Designing a nanobody against a Bacteroides DUF7716 protein

How does a binder cover exposed aromatic and aliphatic side chains while also satisfying the charges around them? That was the problem posed by a largely helical site on a DUF7716 domain-containing protein from Bacteroides. All structures and binding changes here were computational predictions, not observations.

The target sequence was: MKEFGTIGDLINAYKAIPCDAYIYCSKSVIETENLENGKYLVIESEEEDGYVETEDGEVPKQAYDLGMSSLVDVETFKDILSFQYKLNPKTLYKDCIKAIEYYLSNDDFLDE

The starting nanobody was: QWQLVESGGGLVQAGGSLRLSCTASGFTVSSVIVGWYRQTAGNEREWVAAINPKGLKRYADSVKGRFTISRDNAKNTVYLQMNSLKPEDTAVYYCAAIDEDSESDGQDDAYWGQGTPVTVSS

Predicted starting complex, target first:
Amino acid sequence: MKEFGTIGDLINAYKAIPCDAYIYCSKSVIETENLENGKYLVIESEEEDGYVETEDGEVPKQAYDLGMSSLVDVETFKDILSFQYKLNPKTLYKDCIKAIEYYLSNDDFLDE
Amino acid sequence: QWQLVESGGGLVQAGGSLRLSCTASGFTVSSVIVGWYRQTAGNEREWVAAINPKGLKRYADSVKGRFTISRDNAKNTVYLQMNSLKPEDTAVYYCAAIDEDSESDGQDDAYWGQGTPVTVSS
Repeated sequence: MKEFGTIGDLINAYKAIPCDAYIYCSKSVIETENLENGKYLVIESEEEDGYVETEDGEVPKQAYDLGMSSLVDVETFKDILSFQYKLNPKTLYKDCIKAIEYYLSNDDFLDE
Repeated sequence: QWQLVESGGGLVQAGGSLRLSCTASGFTVSSVIVGWYRQTAGNEREWVAAINPKGLKRYADSVKGRFTISRDNAKNTVYLQMNSLKPEDTAVYYCAAIDEDSESDGQDDAYWGQGTPVTVSS
């Protein structure tokens, strides 16, 4: 599993993160609705060490022990960012933040 | 060969609505990113809305809540429903097909339609 001190570190690494993994974040990110207000943890599926039941669902023990909440799977995270970069060749860090926040707030990603 | 044809542009009063269509031939709209862009004279094309193969939708801040992108796979067509139109929405609107797997960033390998003009009068 790998820790990232900021959302910026996670964004910069997005191509290199293993696809079969899930992203967890500090509870403060969820509570304040601010991606810059916490840390991130990536756990590969084969590294998961039992699940702990929380108010918001189950998380791996490693995430629970660090006080982390579920954010998004890595495959979706990669898709959000790759989509943003393809849409706008002048994409800045703030545009990446908006792309991630849009998904997390609206979560309406399938064409009906 | 590959072709994109936009339609549905025209003249409309502020507060009105238009629906733009982007019909593809030679490829399947669900296999690529389809984006709507707009351009005014002397400016670069500006991204407006897009949908990717998985159905993720994104909107520029200036149109969020007013515009809706959708895809009809049976007609191989992507739509842009534009509501609550403002004079600042006046532009030539283009659709683009962008290969998600291209190594190029942005629209370097994009295929563009010819554009459909939209005029919103005050």

Numbering is sequential along each chain, not by an antibody scheme. Names such as F83 always denote target residues, while binder residues go by position.

At the outset, the nanobody's CDR2 lay across F83 and L87, its CDR3 reached K86, and its framework formed salt bridges with K90, K98 and D111. Each mutant was built on, and compared with, the best design so far, called the template.

The first mutant, S to Q at position 102, left the modelled interface about level. This CDR3 position lost its backbone hydrogen bond to K86, as did position 104, so those bonds seemed dispensable.

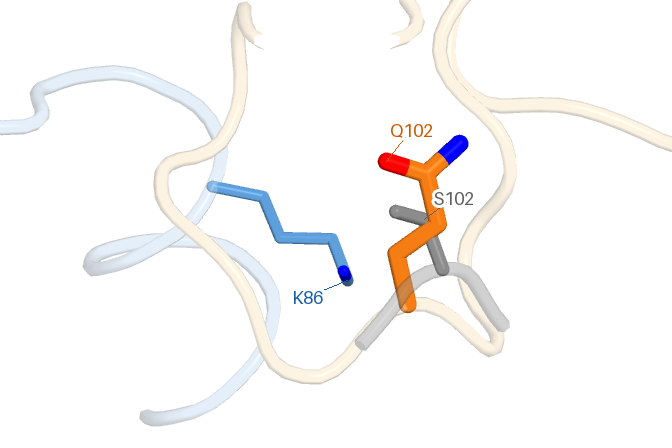
S to Q at position 102 near K86, with the old side chain gray, the new orange and the target blue. Here and below, any dashes link polar atoms that lie close in one sampled model; some don't hold up in repeat predictions, and the text doesn't count them.

With R to L at position 58 and I to V at position 98, the modelled interface deteriorated. Leucine still lay against F83, L87 and A99, but gave up arginine's hydrogen bond to Q84 and contact with Y102. The shorter valine no longer held K86. Either substitution could have been responsible.

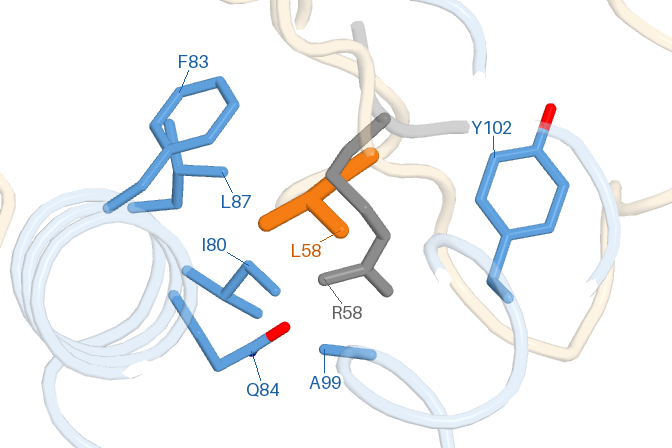
R to L at position 58, among F83, Q84, L87, A99 and Y102.

E to W at position 103 made the modelled interface deteriorate. Glutamate had only grazed K86, and tryptophan found no steady partner. The contacts explained little, though removing an acid near a lysine may have mattered.

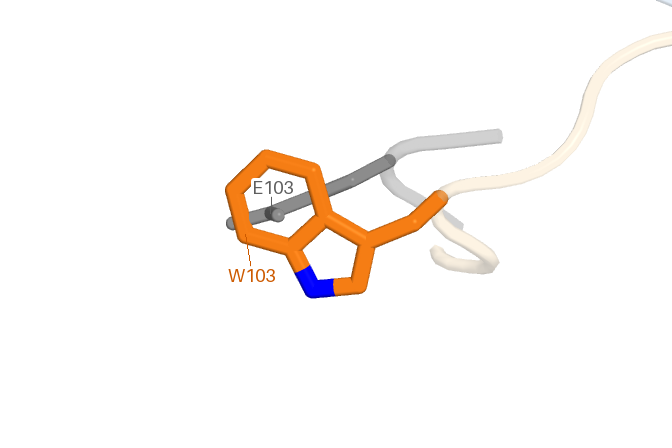
E to W at position 103, with no target residue near enough to draw.

After G to E at position 106, the modelled interface held steady. Glycine's backbone hydrogen bond with Y85 gave way to a faint contact with P89, apparently at little cost. The starting design remained the template.

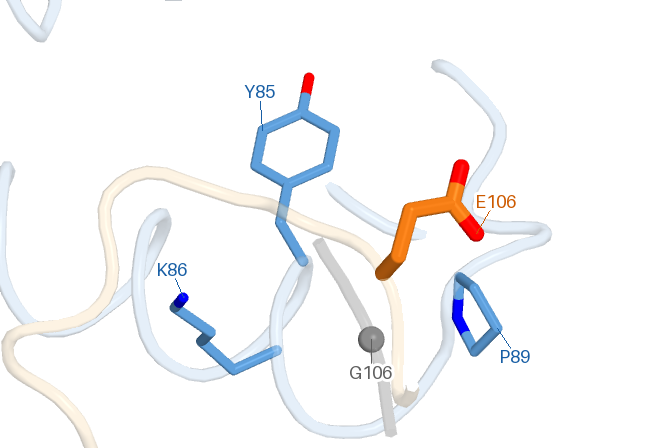
G to E at position 106, beside Y85, K86 and P89.

Next came K to H at position 57, and the modelled interface improved. This CDR2 lysine had merely brushed F83, Y102 and L110. Histidine hydrogen-bonded to Y102 and rested against both it and L110, suggesting that a compact polar ring fitted better than a flexible cation. An unfavorable approach between D79 and the glutamate at position 100 also disappeared. This mutant became the template.

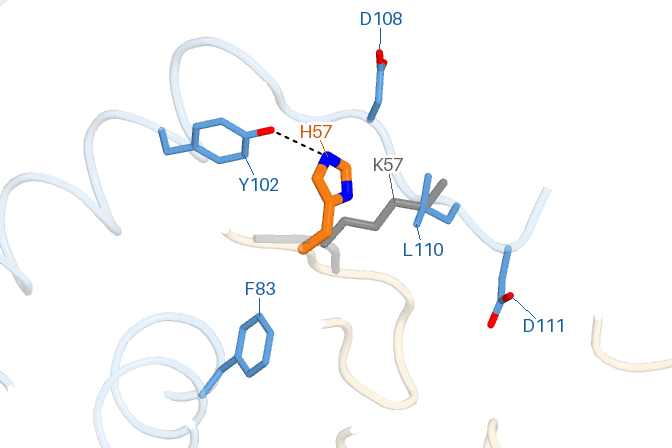
K to H at position 57, near F83, Y102 and L110.

Combining I to Y at position 33 with Y to W at position 59 made the modelled interface deteriorate sharply. The CDR1 isoleucine had sat against F83 and K86, while the original tyrosine skimmed Y102. The mutant could not be placed reliably, so crowding by the larger rings was only a plausible explanation.

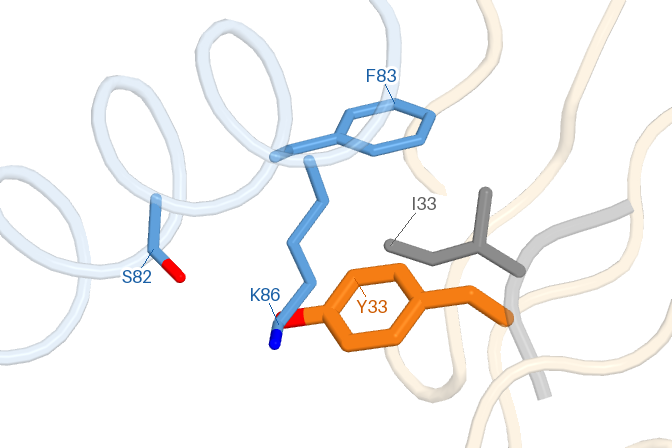
I to Y at position 33, beside S82, F83 and K86.

N to W at position 52, with Q to I at position 107, also brought a large deterioration. Asparagine had contacted F83, and glutamine P89. No dependable binding geometry emerged; perhaps tryptophan lacked room beside F83.

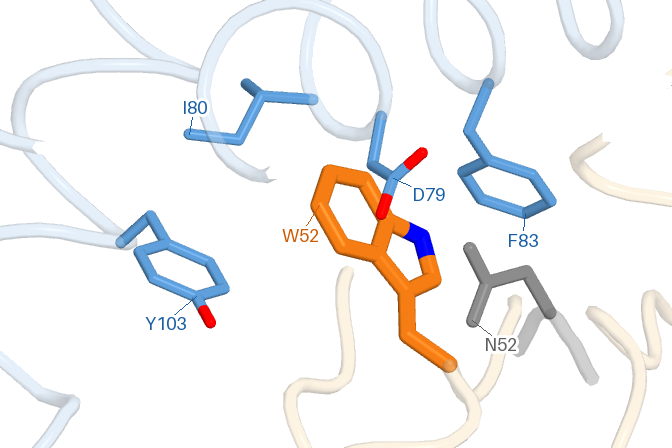
N to W at position 52, near D79, I80, F83 and Y103.

For A to F at position 50 plus G to Y at position 55, the modelled interface deteriorated severely. Alanine had nestled against F83 and L87, and glycine had shared a backbone hydrogen bond with L110. Both close approaches may have needed small residues, although the mutant's own contacts were uncertain.

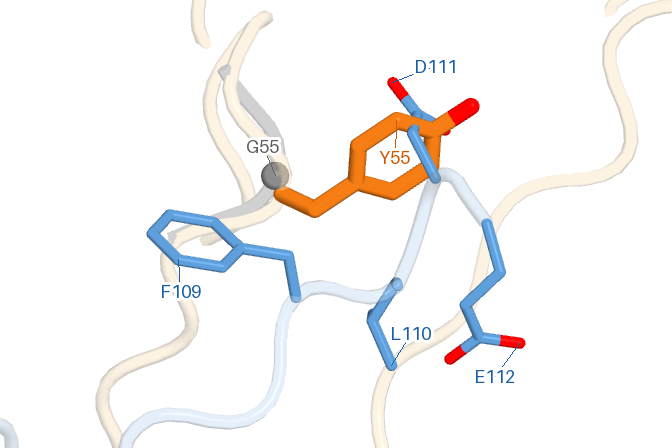
G to Y at position 55, laid onto the earlier design's pose beside F109, L110, D111 and E112.

The next mutant paired I to W at position 51 with K to N at position 54, and the modelled interface improved. Tryptophan retained the contact with L110. Asparagine exchanged lysine's salt bridges to E75 and D79 for a hydrogen bond to D79, and the asparagine at position 52 regained its own bond to that acid. Neutral donors may have suited D79, or the broader ring may have helped. Both substitutions entered the template.

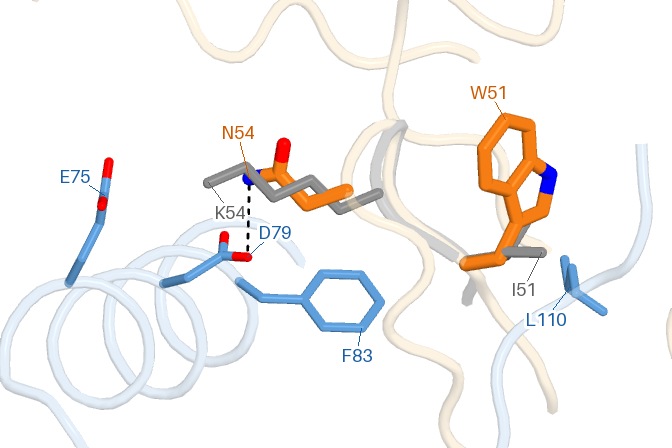
K to N at position 54 and I to W at position 51, with E75, D79, F83 and L110.

Together, N to V at position 52, R to L at position 58 and Y to I at position 59 caused the modelled interface to deteriorate greatly. Valine and leucine still touched F83, and isoleucine met Y102, but the hydrogen bonds from position 52 to D79 and position 58 to Q84 vanished. Packing was lost at positions 50, 51 and 54, despite gains at 47 and 57. Greasier side chains seemingly could not replace the earlier fit.

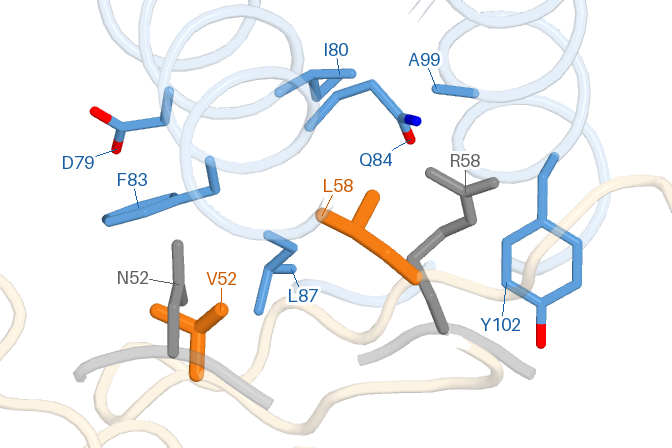
R to L at position 58 and N to V at position 52, near D79, F83, Q84 and L87.

With I to F at position 33, N to I at position 52 and D to E at position 105, the modelled interface again deteriorated steeply. The original residues had, respectively, packed against F83 and K86, hydrogen-bonded to D79, and formed a salt bridge with K15. An isoleucine side chain could not supply that hydrogen bond, but without a trustworthy pose the cause stayed unresolved.

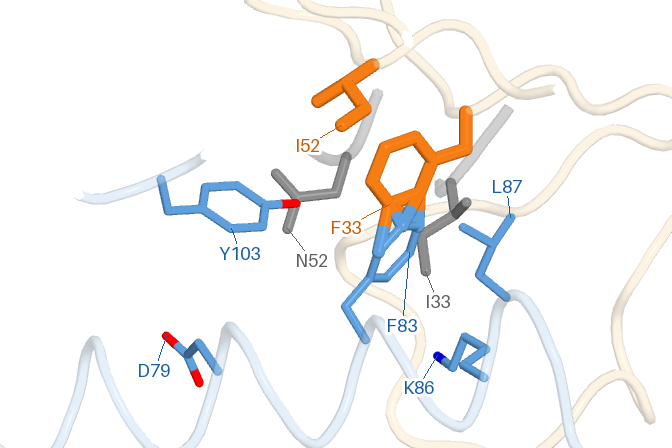
I to F at position 33 and N to I at position 52, near D79, F83 and K86.

Then came V to S at position 34, R to L at position 58 and D to E at position 108, and the modelled interface improved. Positions 34 and 108 had no steady target contact before or after. Leucine lost arginine's hydrogen bond but packed against F83, Q84, L87 and A99. Meanwhile, the tryptophan at position 51 met D111, and the histidine at position 57 regained its hold on Y102. Since this leucine had also appeared in two poorer mutants, its value probably depended on its surroundings. All three substitutions were carried forward.

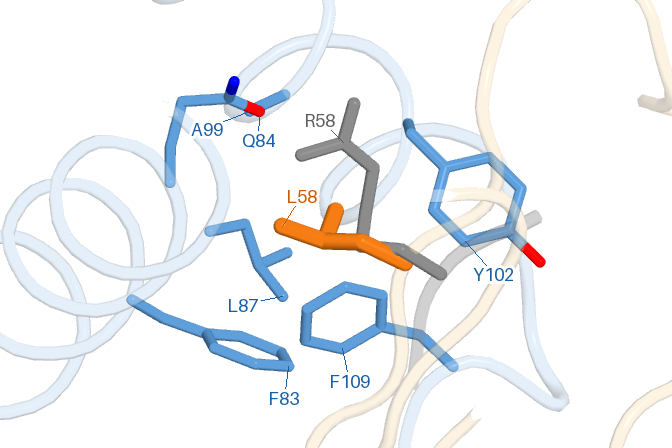
R to L at position 58, among F83, Q84, L87, A99, Y102 and F109.

H to Q at position 57, Y to V at position 59 and S to F at position 102 left the modelled interface essentially unchanged. Glutamine lost histidine's hydrogen bonds to Y102 and F109, while valine kept touching Y102 and phenylalanine preserved the backbone bond to K86. The contacts did not explain why the loss was tolerated, and the template stayed.

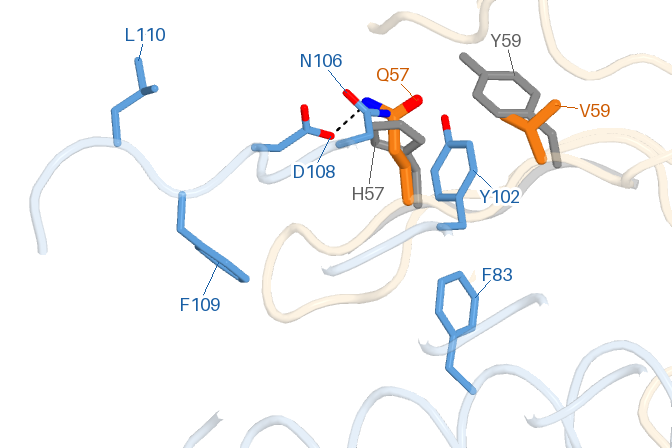
H to Q at position 57 and Y to V at position 59, near F83, Y102 and F109.

On its own, H to K at position 57 made the modelled interface deteriorate. Lysine only grazed F83 and Y102, forfeiting the bonds to Y102 and F109, and position 98 lost contact with K86. This reversal supported the earlier preference for histidine over lysine.

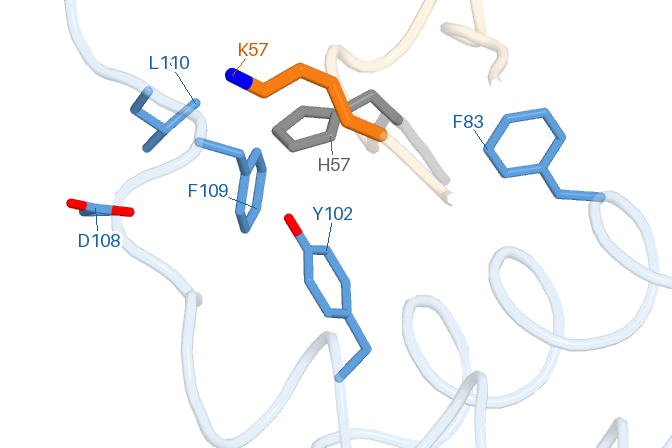
H to K at position 57, beside F83, Y102 and F109.

When A to W at position 50 accompanied W to N at position 51, the modelled interface deteriorated drastically. The old residues had rested on F83 and L87, and on D111, respectively. No credible pose remained, consistent again with limited room at position 50, though removing the neighboring tryptophan may have contributed.

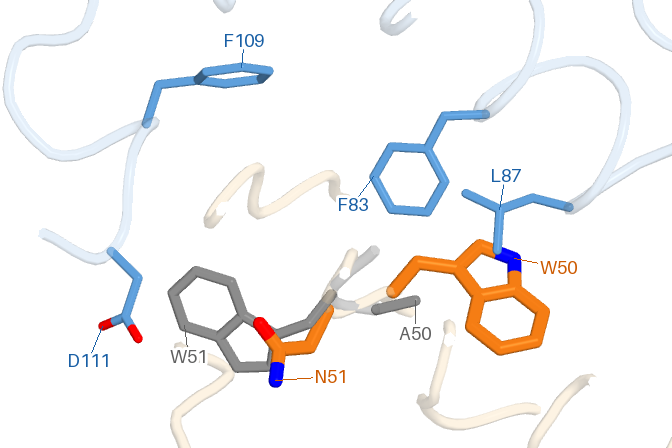
A to W at position 50 and W to N at position 51, with F83, L87, F109 and D111.

With H to Y at position 57, S to D at position 104 and G to L at position 106, the modelled interface deteriorated. Tyrosine bonded to the backbone of D108 instead of engaging Y102 and F109. Leucine gained packing against K86, but positions 104 and 98 let go of that lysine, and position 51 left D111. The losses apparently outweighed the gains.

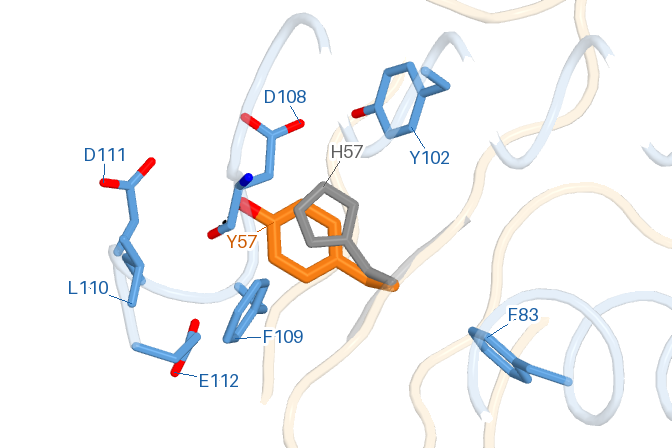
H to Y at position 57, near Y102, D108 and F109.

The best design therefore carried serine at position 34, tryptophan at 51, asparagine at 54, histidine at 57, leucine at 58 and glutamate at 108. Its modelled interface was confidently predicted and had improved greatly over the start.

Its sequence was: QWQLVESGGGLVQAGGSLRLSCTASGFTVSSVISGWYRQTAGNEREWVAAWNPNGLHLYADSVKGRFTISRDNAKNTVYLQMNSLKPEDTAVYYCAAIDEDSESDGQEDAYWGQGTPVTVSS

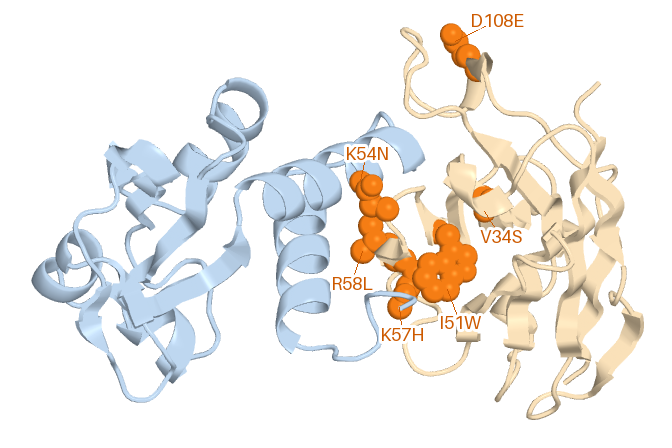
The final complex, with the target pale blue, the binder pale orange and side chains differing from the start as orange spheres.

What, then, did this target want? The predictions favored a close-fitting CDR2, with F83 and its neighbors covered by alanine at position 50, leucines at 56 and 58, and CDR1's isoleucine at 33. Around that patch they favored asparagines at 52 and 54 donating hydrogen bonds to D79, tryptophan at 51 against D111, and histidine at 57 engaging Y102 and F109. Of these preferences, only histidine over lysine was isolated by single substitutions.

Some CDR3 backbone bonds appeared expendable. The mutants to avoid, according to the predictions, were those placing aromatic bulk at positions 33, 50 or 55, or a hydrophobic residue at 52, although each of those substitutions was tested only alongside others.